# Side-chain requirements of a minibinder against beta-hydroxyacyl-ACP dehydratase

A histidine, set in a loop beside a phenylalanine, marks the site considered here on bacterial beta-hydroxyacyl-ACP dehydratase, an enzyme of fatty acid synthesis. The site also includes the start of a helix and the edge of a strand.

Target sequence: MNGKMINPETEIRENPAEIHGIFVFDPKDHIYQDHFPGNPVVPGSVIIHAFLSALQKAGFPSQDLIIEKFRFKKFVSPGEYDYQVRIGKKEITCELCKNEQVVVKGNLKP

Starting minibinder, 63 residues: LKLDFEIELEEPDKEKAKTFLEFEMRFARRLGASREEIERNVRKSAEKLGVEVDFDFLDYLFQ

The predicted pose of the binder on its target:
Amino acid sequence: MNGKMINPETEIRENPAEIHGIFVFDPKDHIYQDHFPGNPVVPGSVIIHAFLSALQKAGFPSQDLIIEKFRFKKFVSPGEYDYQVRIGKKEITCELCKNEQVVVKGNLKP
Amino acid sequence: LKLDFEIELEEPDKEKAKTFLEFEMRFARRLGASREEIERNVRKSAEKLGVEVDFDFLDYLFQ
């Protein structure tokens, strides 16, 4: 006898549509050697790649996404940043934050 | 891979913005973007920001 034939809401994840954590962009990374000596800037593509990697590690599709409207409100220096990914029905919203300020916001669309 | 990004900086330092866009070309290739996609997206951003970007660097990246 299976004691859990119907269990519609036992495993509802109130956060399955959100991923959050910390990205670390190491200032000693070799990618900065040729550009911005003394004041390195993280490329937008590196930041987008970090979001794609976070999706992949969380088990969400991360290939064939359209990369849209990534807005960089200021240049991003290497260091630690809080990130959040909200996975909606039609788009995935990505935010990168430092000290409670959103510094990058963008969308990924299947 | 479909790459359609828009880089917006409010009140940008134009020299730093130019350097950023040229640096960006190197790493957009890692996302799987073609030479044409990179040039199109960077040119669009450069036009919005009012900066000139040297696309000869793309020839180097793609040989």
């Amino acid at each position: 006898m299976n004691g859990k034939m119907i269990n519609p809401e036992t495993e509802i994840r109130e956060n399955p549509a959100e991923i959050h954590g910390i990205f670390v962009f190491d200032p000693k990374d070799h990618i900065y050697q040729d550009h911005f000596p003394g004041n390195p800037v993280v490329p937008g593509s590196v930041i987008i790649h970090a979001f794609l990697s976070a999706l992949q590690k969380a088990g969400f599709p991360s290939q064939d996404l359209i990369i849209e409207k990534f807005r960089f409100k200021k240049f991003v220096s290497p260091g630690e940043y809080d990130y959040q990914v909200r996975i909606g029905k039609k788009e995935i919203t990505c935010e990168l934050c430092k000290n409670e300020q959103v510094v990058v916001k963008g969308n990924l669309k299947p | 891979l479909k790459l359609d990004f828009e880089i917006e900086l409010e009140e940008p330092d134009k020299e730093k913005a130019k350097t950023f866009l040229e640096f960006e070309m190197r790493f957009a290739r890692r996302l799987g973007a073609s030479r044409e996609e990179i040039e199109r997206n960077v040119r669009k951003s450069a036009e919005k920001l009012g900066v000139e970007v040297d696309f000869d660097f793309l020839d180097y990246l793609f040989q």

The binder pairs its first strand with the target's strand and lays its first helix across the neighboring loops and helices. All structures are models of the two proteins in complex, and every binding outcome is a prediction drawn from them. Each design is compared with the baseline, the best design up to that point, and changes are always made in the binder.

## 1. Positions 5, 17 and 24

The first design has methionine in place of Phe5, serine in place of Ala17 and alanine in place of Glu24. Phe5, on the strand, has no persistent target contact. On the first helix, Ala17 grazes target Phe75, while Glu24 hydrogen-bonds to target Gly44 and Ser45.

The combination is computed to be unfavorable, and no reliable pose emerges. Losing Glu24 is a plausible cause, since a carboxylate suits the exposed backbone amides at the start of a helix, but its effect is not isolated.

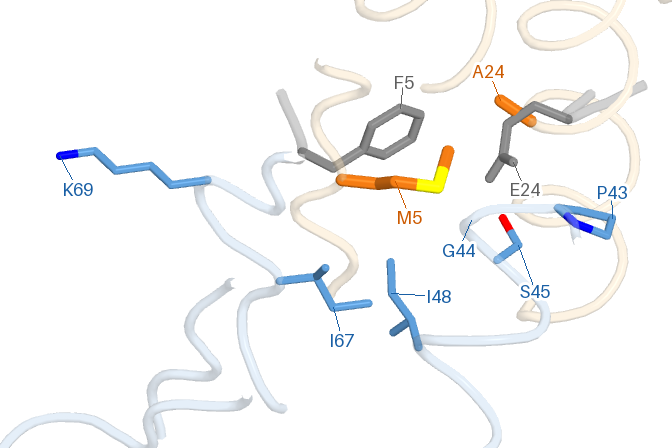
Alanine in place of Glu24 and methionine in place of Phe5, laid onto the earlier pose, with old side chains gray, new ones orange and target residues, including Gly44, Ser45 and Ile67, blue. Throughout, dashed lines are the polar contacts of just the one model drawn; a bond that most other predictions lack is treated as absent in the text.

## 2. Positions 3 and 42

Phenylalanine in place of Leu3, a strand residue resting on target Ile67, accompanies isoleucine in place of binder Val42, which lies in the second helix without lasting target contact.

This design is a better predicted binder and becomes the baseline. Phe3 still meets Ile67, Ile42 stays off the interface, and binder Phe5 now reaches target Phe72. Closer strand packing may explain the gain, though either change could be responsible.

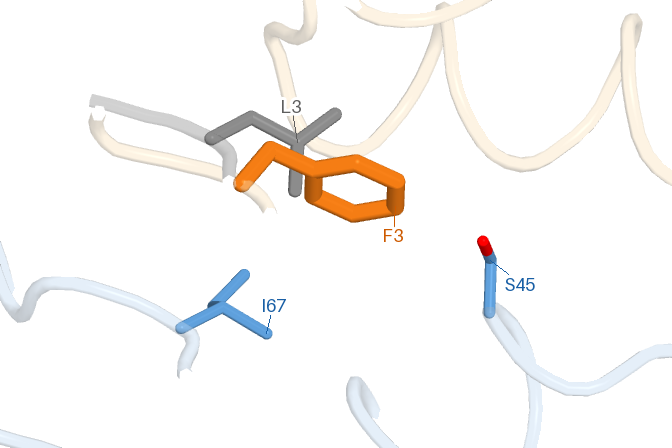
Phenylalanine in place of Leu3, beside target Ser45 and Ile67.

## 3. Positions 3, 9 and 19

Leucine returns in place of Phe3, with phenylalanine in place of Leu9 and lysine in place of Thr19. On the target, Phe3 touches Ile67, the loop residue Leu9 touches Lys74 and Phe75, and the helical Thr19 touches Phe36.

The calculation strongly favors this design, and all three changes are carried forward. Leu3 and Lys19 keep their predecessors' partners, whereas Phe9 spans target Phe72, Lys73, Lys74 and Phe75. Binder Glu11 also gains target Phe75, and binder Leu31 gains Ile67. The broad ring probably covers this stretch better than leucine does, although the credit cannot be divided among the changes.

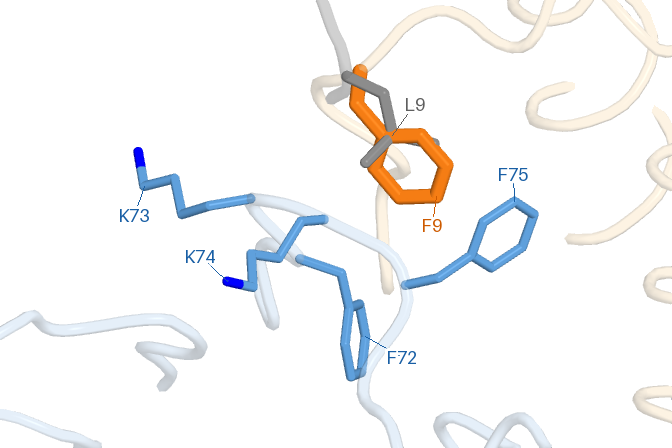
Phenylalanine in place of Leu9, with target Phe72 through Phe75.

## 4. Position 23

The only change is leucine in place of Phe23, whose ring extends from the first helix to target Ile31, His35 and Pro43.

The result is a poorer predicted binder. Leu23 retains His35 and Pro43 but misses Ile31, and binder Phe20 loses target Phe36. Leucine appears too small to fill this space.

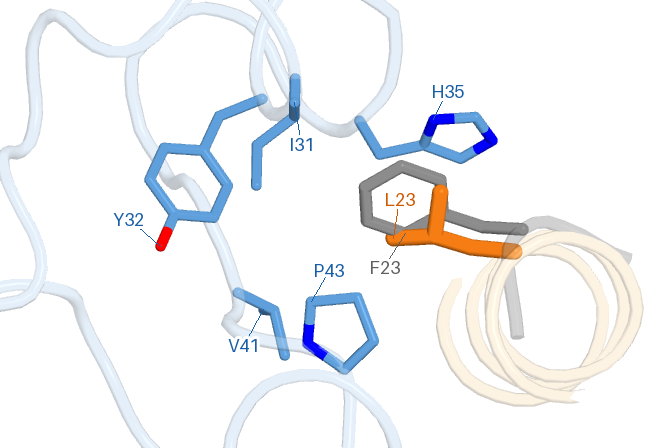
Leucine in place of Phe23, near target Ile31, His35 and Pro43.

## 5. Positions 3, 16 and 20

This design carries isoleucine in place of Leu3, aspartate in place of Lys16 and glutamate in place of Phe20. Leu3 contacts target Ile67. From the first helix, Lys16 and Phe20 both touch target Phe36 and Phe75, and Phe20 also meets Val41 and Pro43.

The set is computed to be highly unfavorable, and the binder cannot be placed with confidence. A likely reason is the cost of stripping water from two carboxylates against a nonpolar surface.

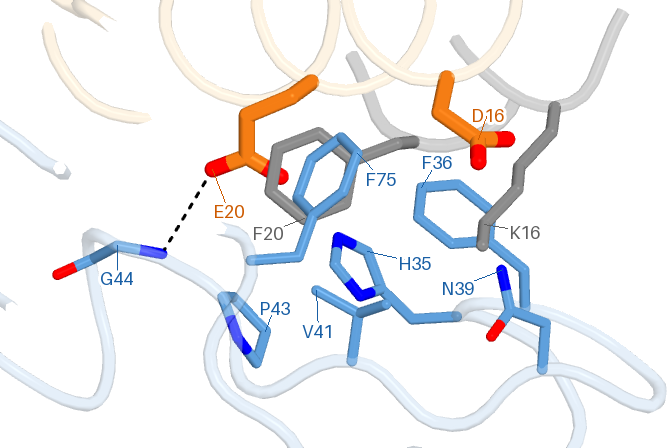
Glutamate in place of Phe20 and aspartate in place of Lys16, near target Phe36, Val41, Pro43 and Phe75.

## 6. Position 31

Valine is tried in place of Leu31, a first-helix residue lying against target Ser45, Ile48, His49 and Ile67.

The change is disfavored by the calculation. Val31 keeps these partners and adds Leu52, but binder Ala28 loses its backbone hydrogen bond to target Ser45, and binder Leu1 leaves Ile67. Valine branches close to the backbone and suits helices less well, so it may shift how this one sits.

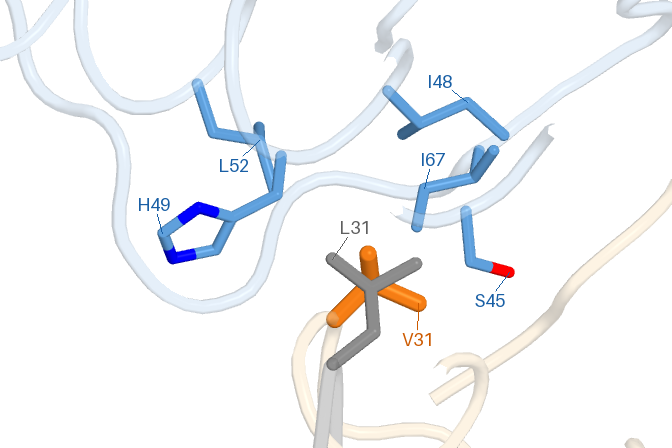
Valine in place of Leu31, among target Ser45, Ile48, His49, Leu52 and Ile67.

## 7. Positions 2, 9 and 20

Arginine in place of Lys2 is combined with tyrosine in place of Phe9 and serine in place of Phe20. Lys2 touches target Ile66 and bonds to the backbone of Ile67. Phe9 covers target Phe72 through Phe75, and Phe20 occupies the adjoining nonpolar patch.

This is a far poorer predicted binder. Arg2 preserves the lysine's contacts, but Tyr9 holds only Lys74 and Phe75, and Ser20 only Phe36. Binder Glu8 and Glu11 lose packing as well. The thinner coverage points to positions 9 and 20, without distinguishing between them.

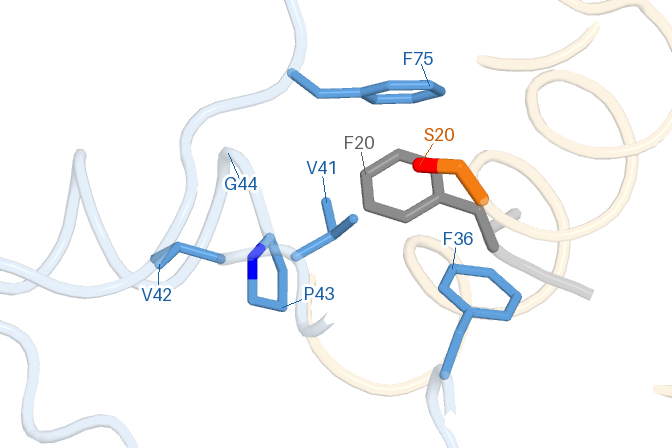
Serine in place of Phe20, with target Phe36, Val41, Pro43 and Phe75.

## 8. Position 3

Phenylalanine in place of Leu3, the strand's contact with target Ile67, is now tested alone.

It is computed to be unfavorable. Phe3 maintains the contact, but binder Leu1 loses its own with Ile67, perhaps through crowding. The gain in design 2 may therefore come from Ile42, or depend on that earlier sequence background.

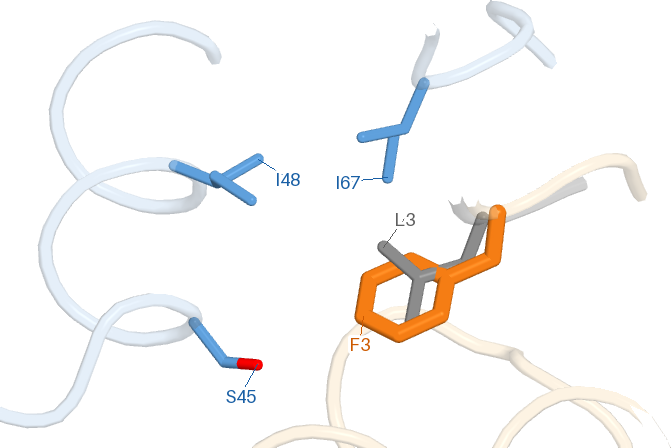
Phenylalanine in place of Leu3, near target Ser45, Ile48 and Ile67.

## 9. Position 27

Here methionine stands in place of Phe27, which projects from the first helix onto target Ile31, Pro43 and Val46.

The calculation disfavors the design. Met27 reaches the same residues and binder Phe23 gains target Tyr32, but binder Glu24 no longer lies against target Gly44. A flexible chain probably fills this space less snugly than a rigid ring.

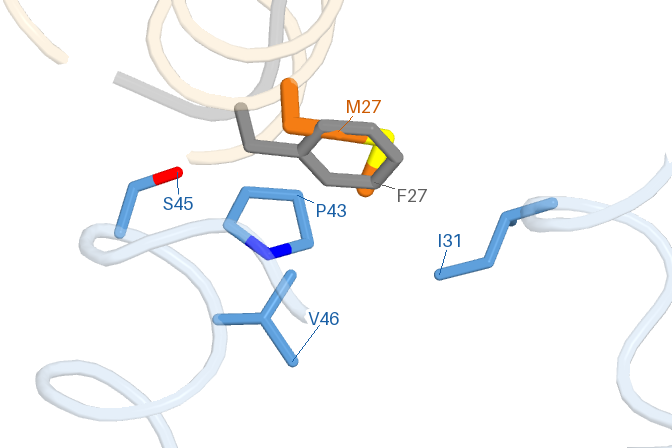
Methionine in place of Phe27, facing target Ile31, Pro43 and Val46.

## 10. Position 1

Tyrosine is introduced in place of Leu1, the terminal residue that leans on target Ile67.

A poorer predicted binder results. Tyr1 finds no stable partner, and a new contact between binder Phe23 and target Tyr32 apparently does not compensate. The aromatic ring may fit beside Ile67 less readily than leucine.

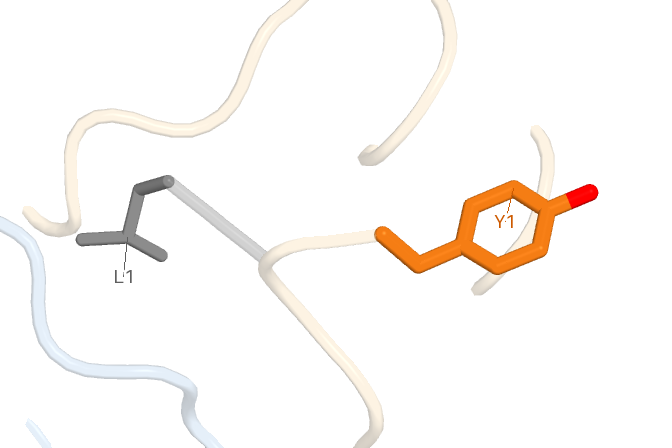
Tyrosine in place of Leu1, with the old binder laid onto the new pose and no target residue close enough to draw.

## 11. Positions 8, 9 and 23

The changes are tyrosine in place of Glu8, lysine in place of Phe9 and leucine in place of Phe23. The loop residue Glu8 forms salt bridges with target Arg71 and Lys73 and a backbone hydrogen bond with Phe72. Phe9 lies along target Phe72 through Phe75, and Phe23 against Ile31, His35 and Pro43.

Together they are strongly disfavored by the calculation, leaving no dependable pose. Leu23 is already unfavorable alone, and removing an acid while adding a base beside a positively charged target segment plausibly compounds the cost.

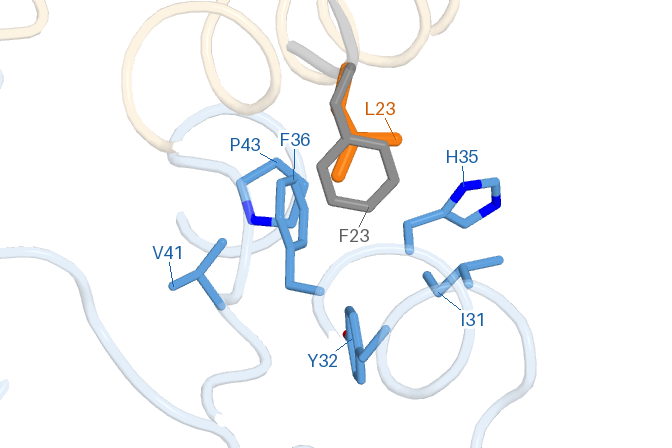
Leucine in place of Phe23, with target Ile31, Tyr32, His35, Phe36 and Pro43.

## 12. Position 1

This design puts tryptophan in place of Leu1, again altering a contact with target Ile67.

The change is computed to be very unfavorable. Trp1 does touch Ile67, but binder Leu31 ceases to. As with tyrosine, a bulky ring seems poorly accommodated, though the contacts hardly explain so large a penalty.

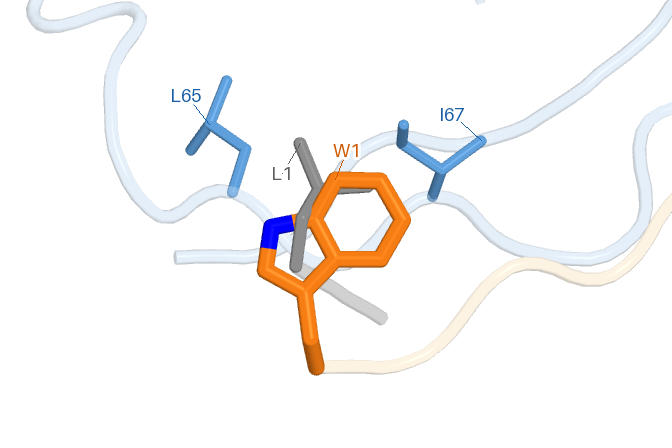
Tryptophan in place of Leu1, beside target Leu65 and Ile67.

## 13. Positions 23 and 27

Glycine in place of Phe23 is paired with tyrosine in place of Phe27. Both original rings contact target Ile31 and Pro43, with Phe23 also meeting His35 and Phe27 meeting Val46.

The design is a much poorer predicted binder. Gly23 only brushes His35, and Tyr27 loses Val46. Binder Phe20 gains His35, but both it and Lys16 leave target Phe36, while Glu11 leaves target Phe75. Glycine probably opens a cavity and loosens the helix, and the tyrosine hydroxyl may be ill suited to its nonpolar surroundings.

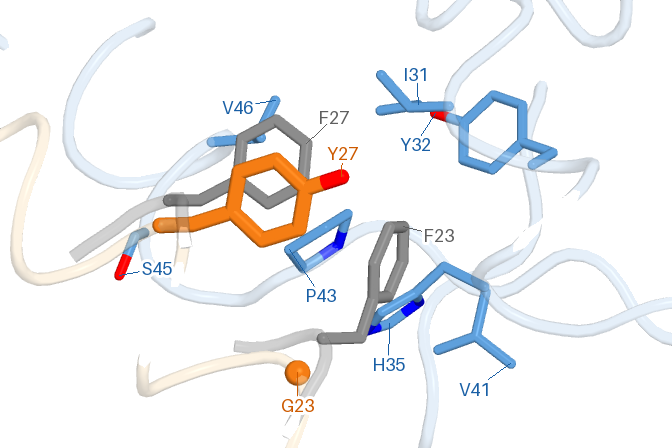
Tyrosine in place of Phe27 and glycine in place of Phe23, near target Ile31, His35, Pro43 and Val46.

## 14. Positions 1, 6 and 28

Valine in place of Leu1 comes with aspartate in place of Glu6 and tyrosine in place of Ala28. Leu1 touches target Ile67. The other two hydrogen-bond through their backbones, Glu6 from the strand to target Phe70 and Phe72, and Ala28 from the helix to target Ser45.

The calculation heavily disfavors the combination and yields no trustworthy pose. Aspartate is a weak strand former and tyrosine needs much more room than alanine, so either might disturb these close backbone approaches.

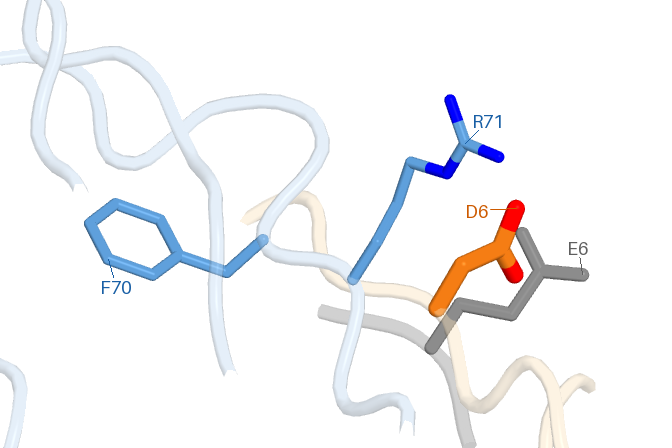
Aspartate in place of Glu6, opposite target Phe70 and Arg71.

## 15. Positions 8, 20 and 24

This design has proline in place of Glu8, tyrosine in place of Phe20 and glutamine in place of Glu24. Glu8 engages target Arg71 through Lys73, Phe20 sits among target Phe36, Val41, Pro43 and Phe75, and Glu24 hydrogen-bonds to target Gly44 and Ser45.

It is a far poorer predicted binder, with an uncertain placement on the target. Each change could contribute: proline lacks both the charge and the backbone amide hydrogen, tyrosine brings a hydroxyl to a nonpolar patch, and glutamine neutralizes the charge at the start of the target helix.

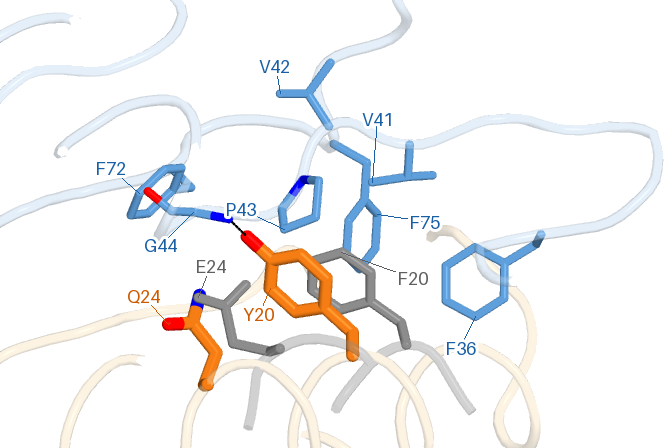
Tyrosine in place of Phe20 and glutamine in place of Glu24, near target Phe36, Pro43, Gly44 and Phe75.

## 16. Position 45

Alanine is set in place of the binder's own Ser45, a second-helix residue with no sustained target contact.

The change is computed to be favorable and is kept. Ala45 also stays off the interface, so contacts do not explain the gain. Alanine's preference for helices may stabilize the binder's fold.

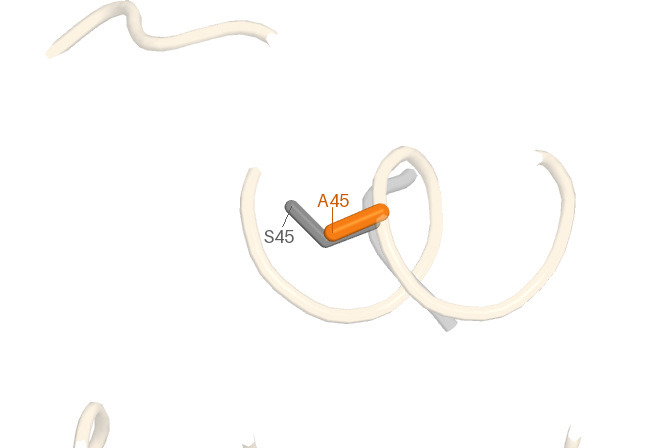
Alanine in place of binder Ser45, with no target residue near enough to show.

## The resulting design and what the target favors

Design 16 is the best overall and a far better predicted binder than the starting sequence. It carries phenylalanine in place of Leu9, lysine in place of Thr19, isoleucine in place of Val42 and alanine in place of Ser45, and its interface is modeled with confidence.

Final sequence: LKLDFEIEFEEPDKEKAKKFLEFEMRFARRLGASREEIERNIRKAAEKLGVEVDFDFLDYLFQ

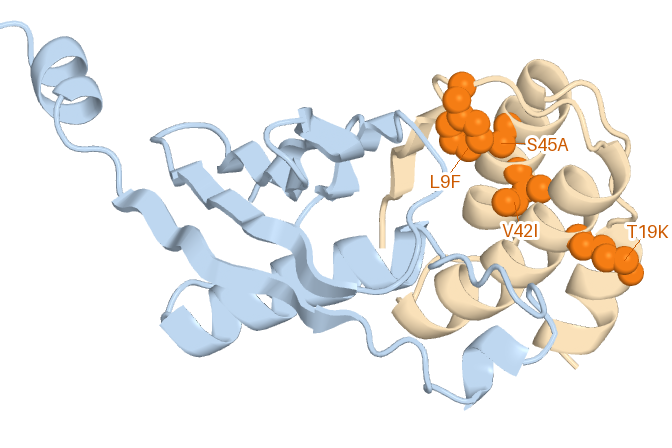
The whole final complex, with the target pale blue, the binder pale orange and side chains that differ from the start as orange spheres.

The predictions favor a binder whose backbone, at positions 2, 4, 6 and 8, pairs with the target strand from Ile67 to Phe72. Beyond this pairing, the preferred designs set Glu8 against target Arg71 and Lys73, and Phe9 along Phe72 through Phe75. On the first helix, they present phenylalanines at 20, 23 and 27 to the largely nonpolar surface around target Pro43, and Glu24 to target Gly44 and Ser45. Leucines at 1, 3 and 31 suit the region around target Ile67. Single changes support these leucines, Phe23 and Phe27, whereas the other interface preferences are inferred from combinations.

The calculations argue against aromatic bulk at positions 1 and 3, valine at 31, and smaller or more flexible replacements for the helix's rings. With less certainty, they also disfavor polar groups at 9 and 20, a large residue at 28, and loss of the acids at 8 and 24. Away from the interface, they favor alanine at binder position 45, possibly because it supports the fold that presents these side chains.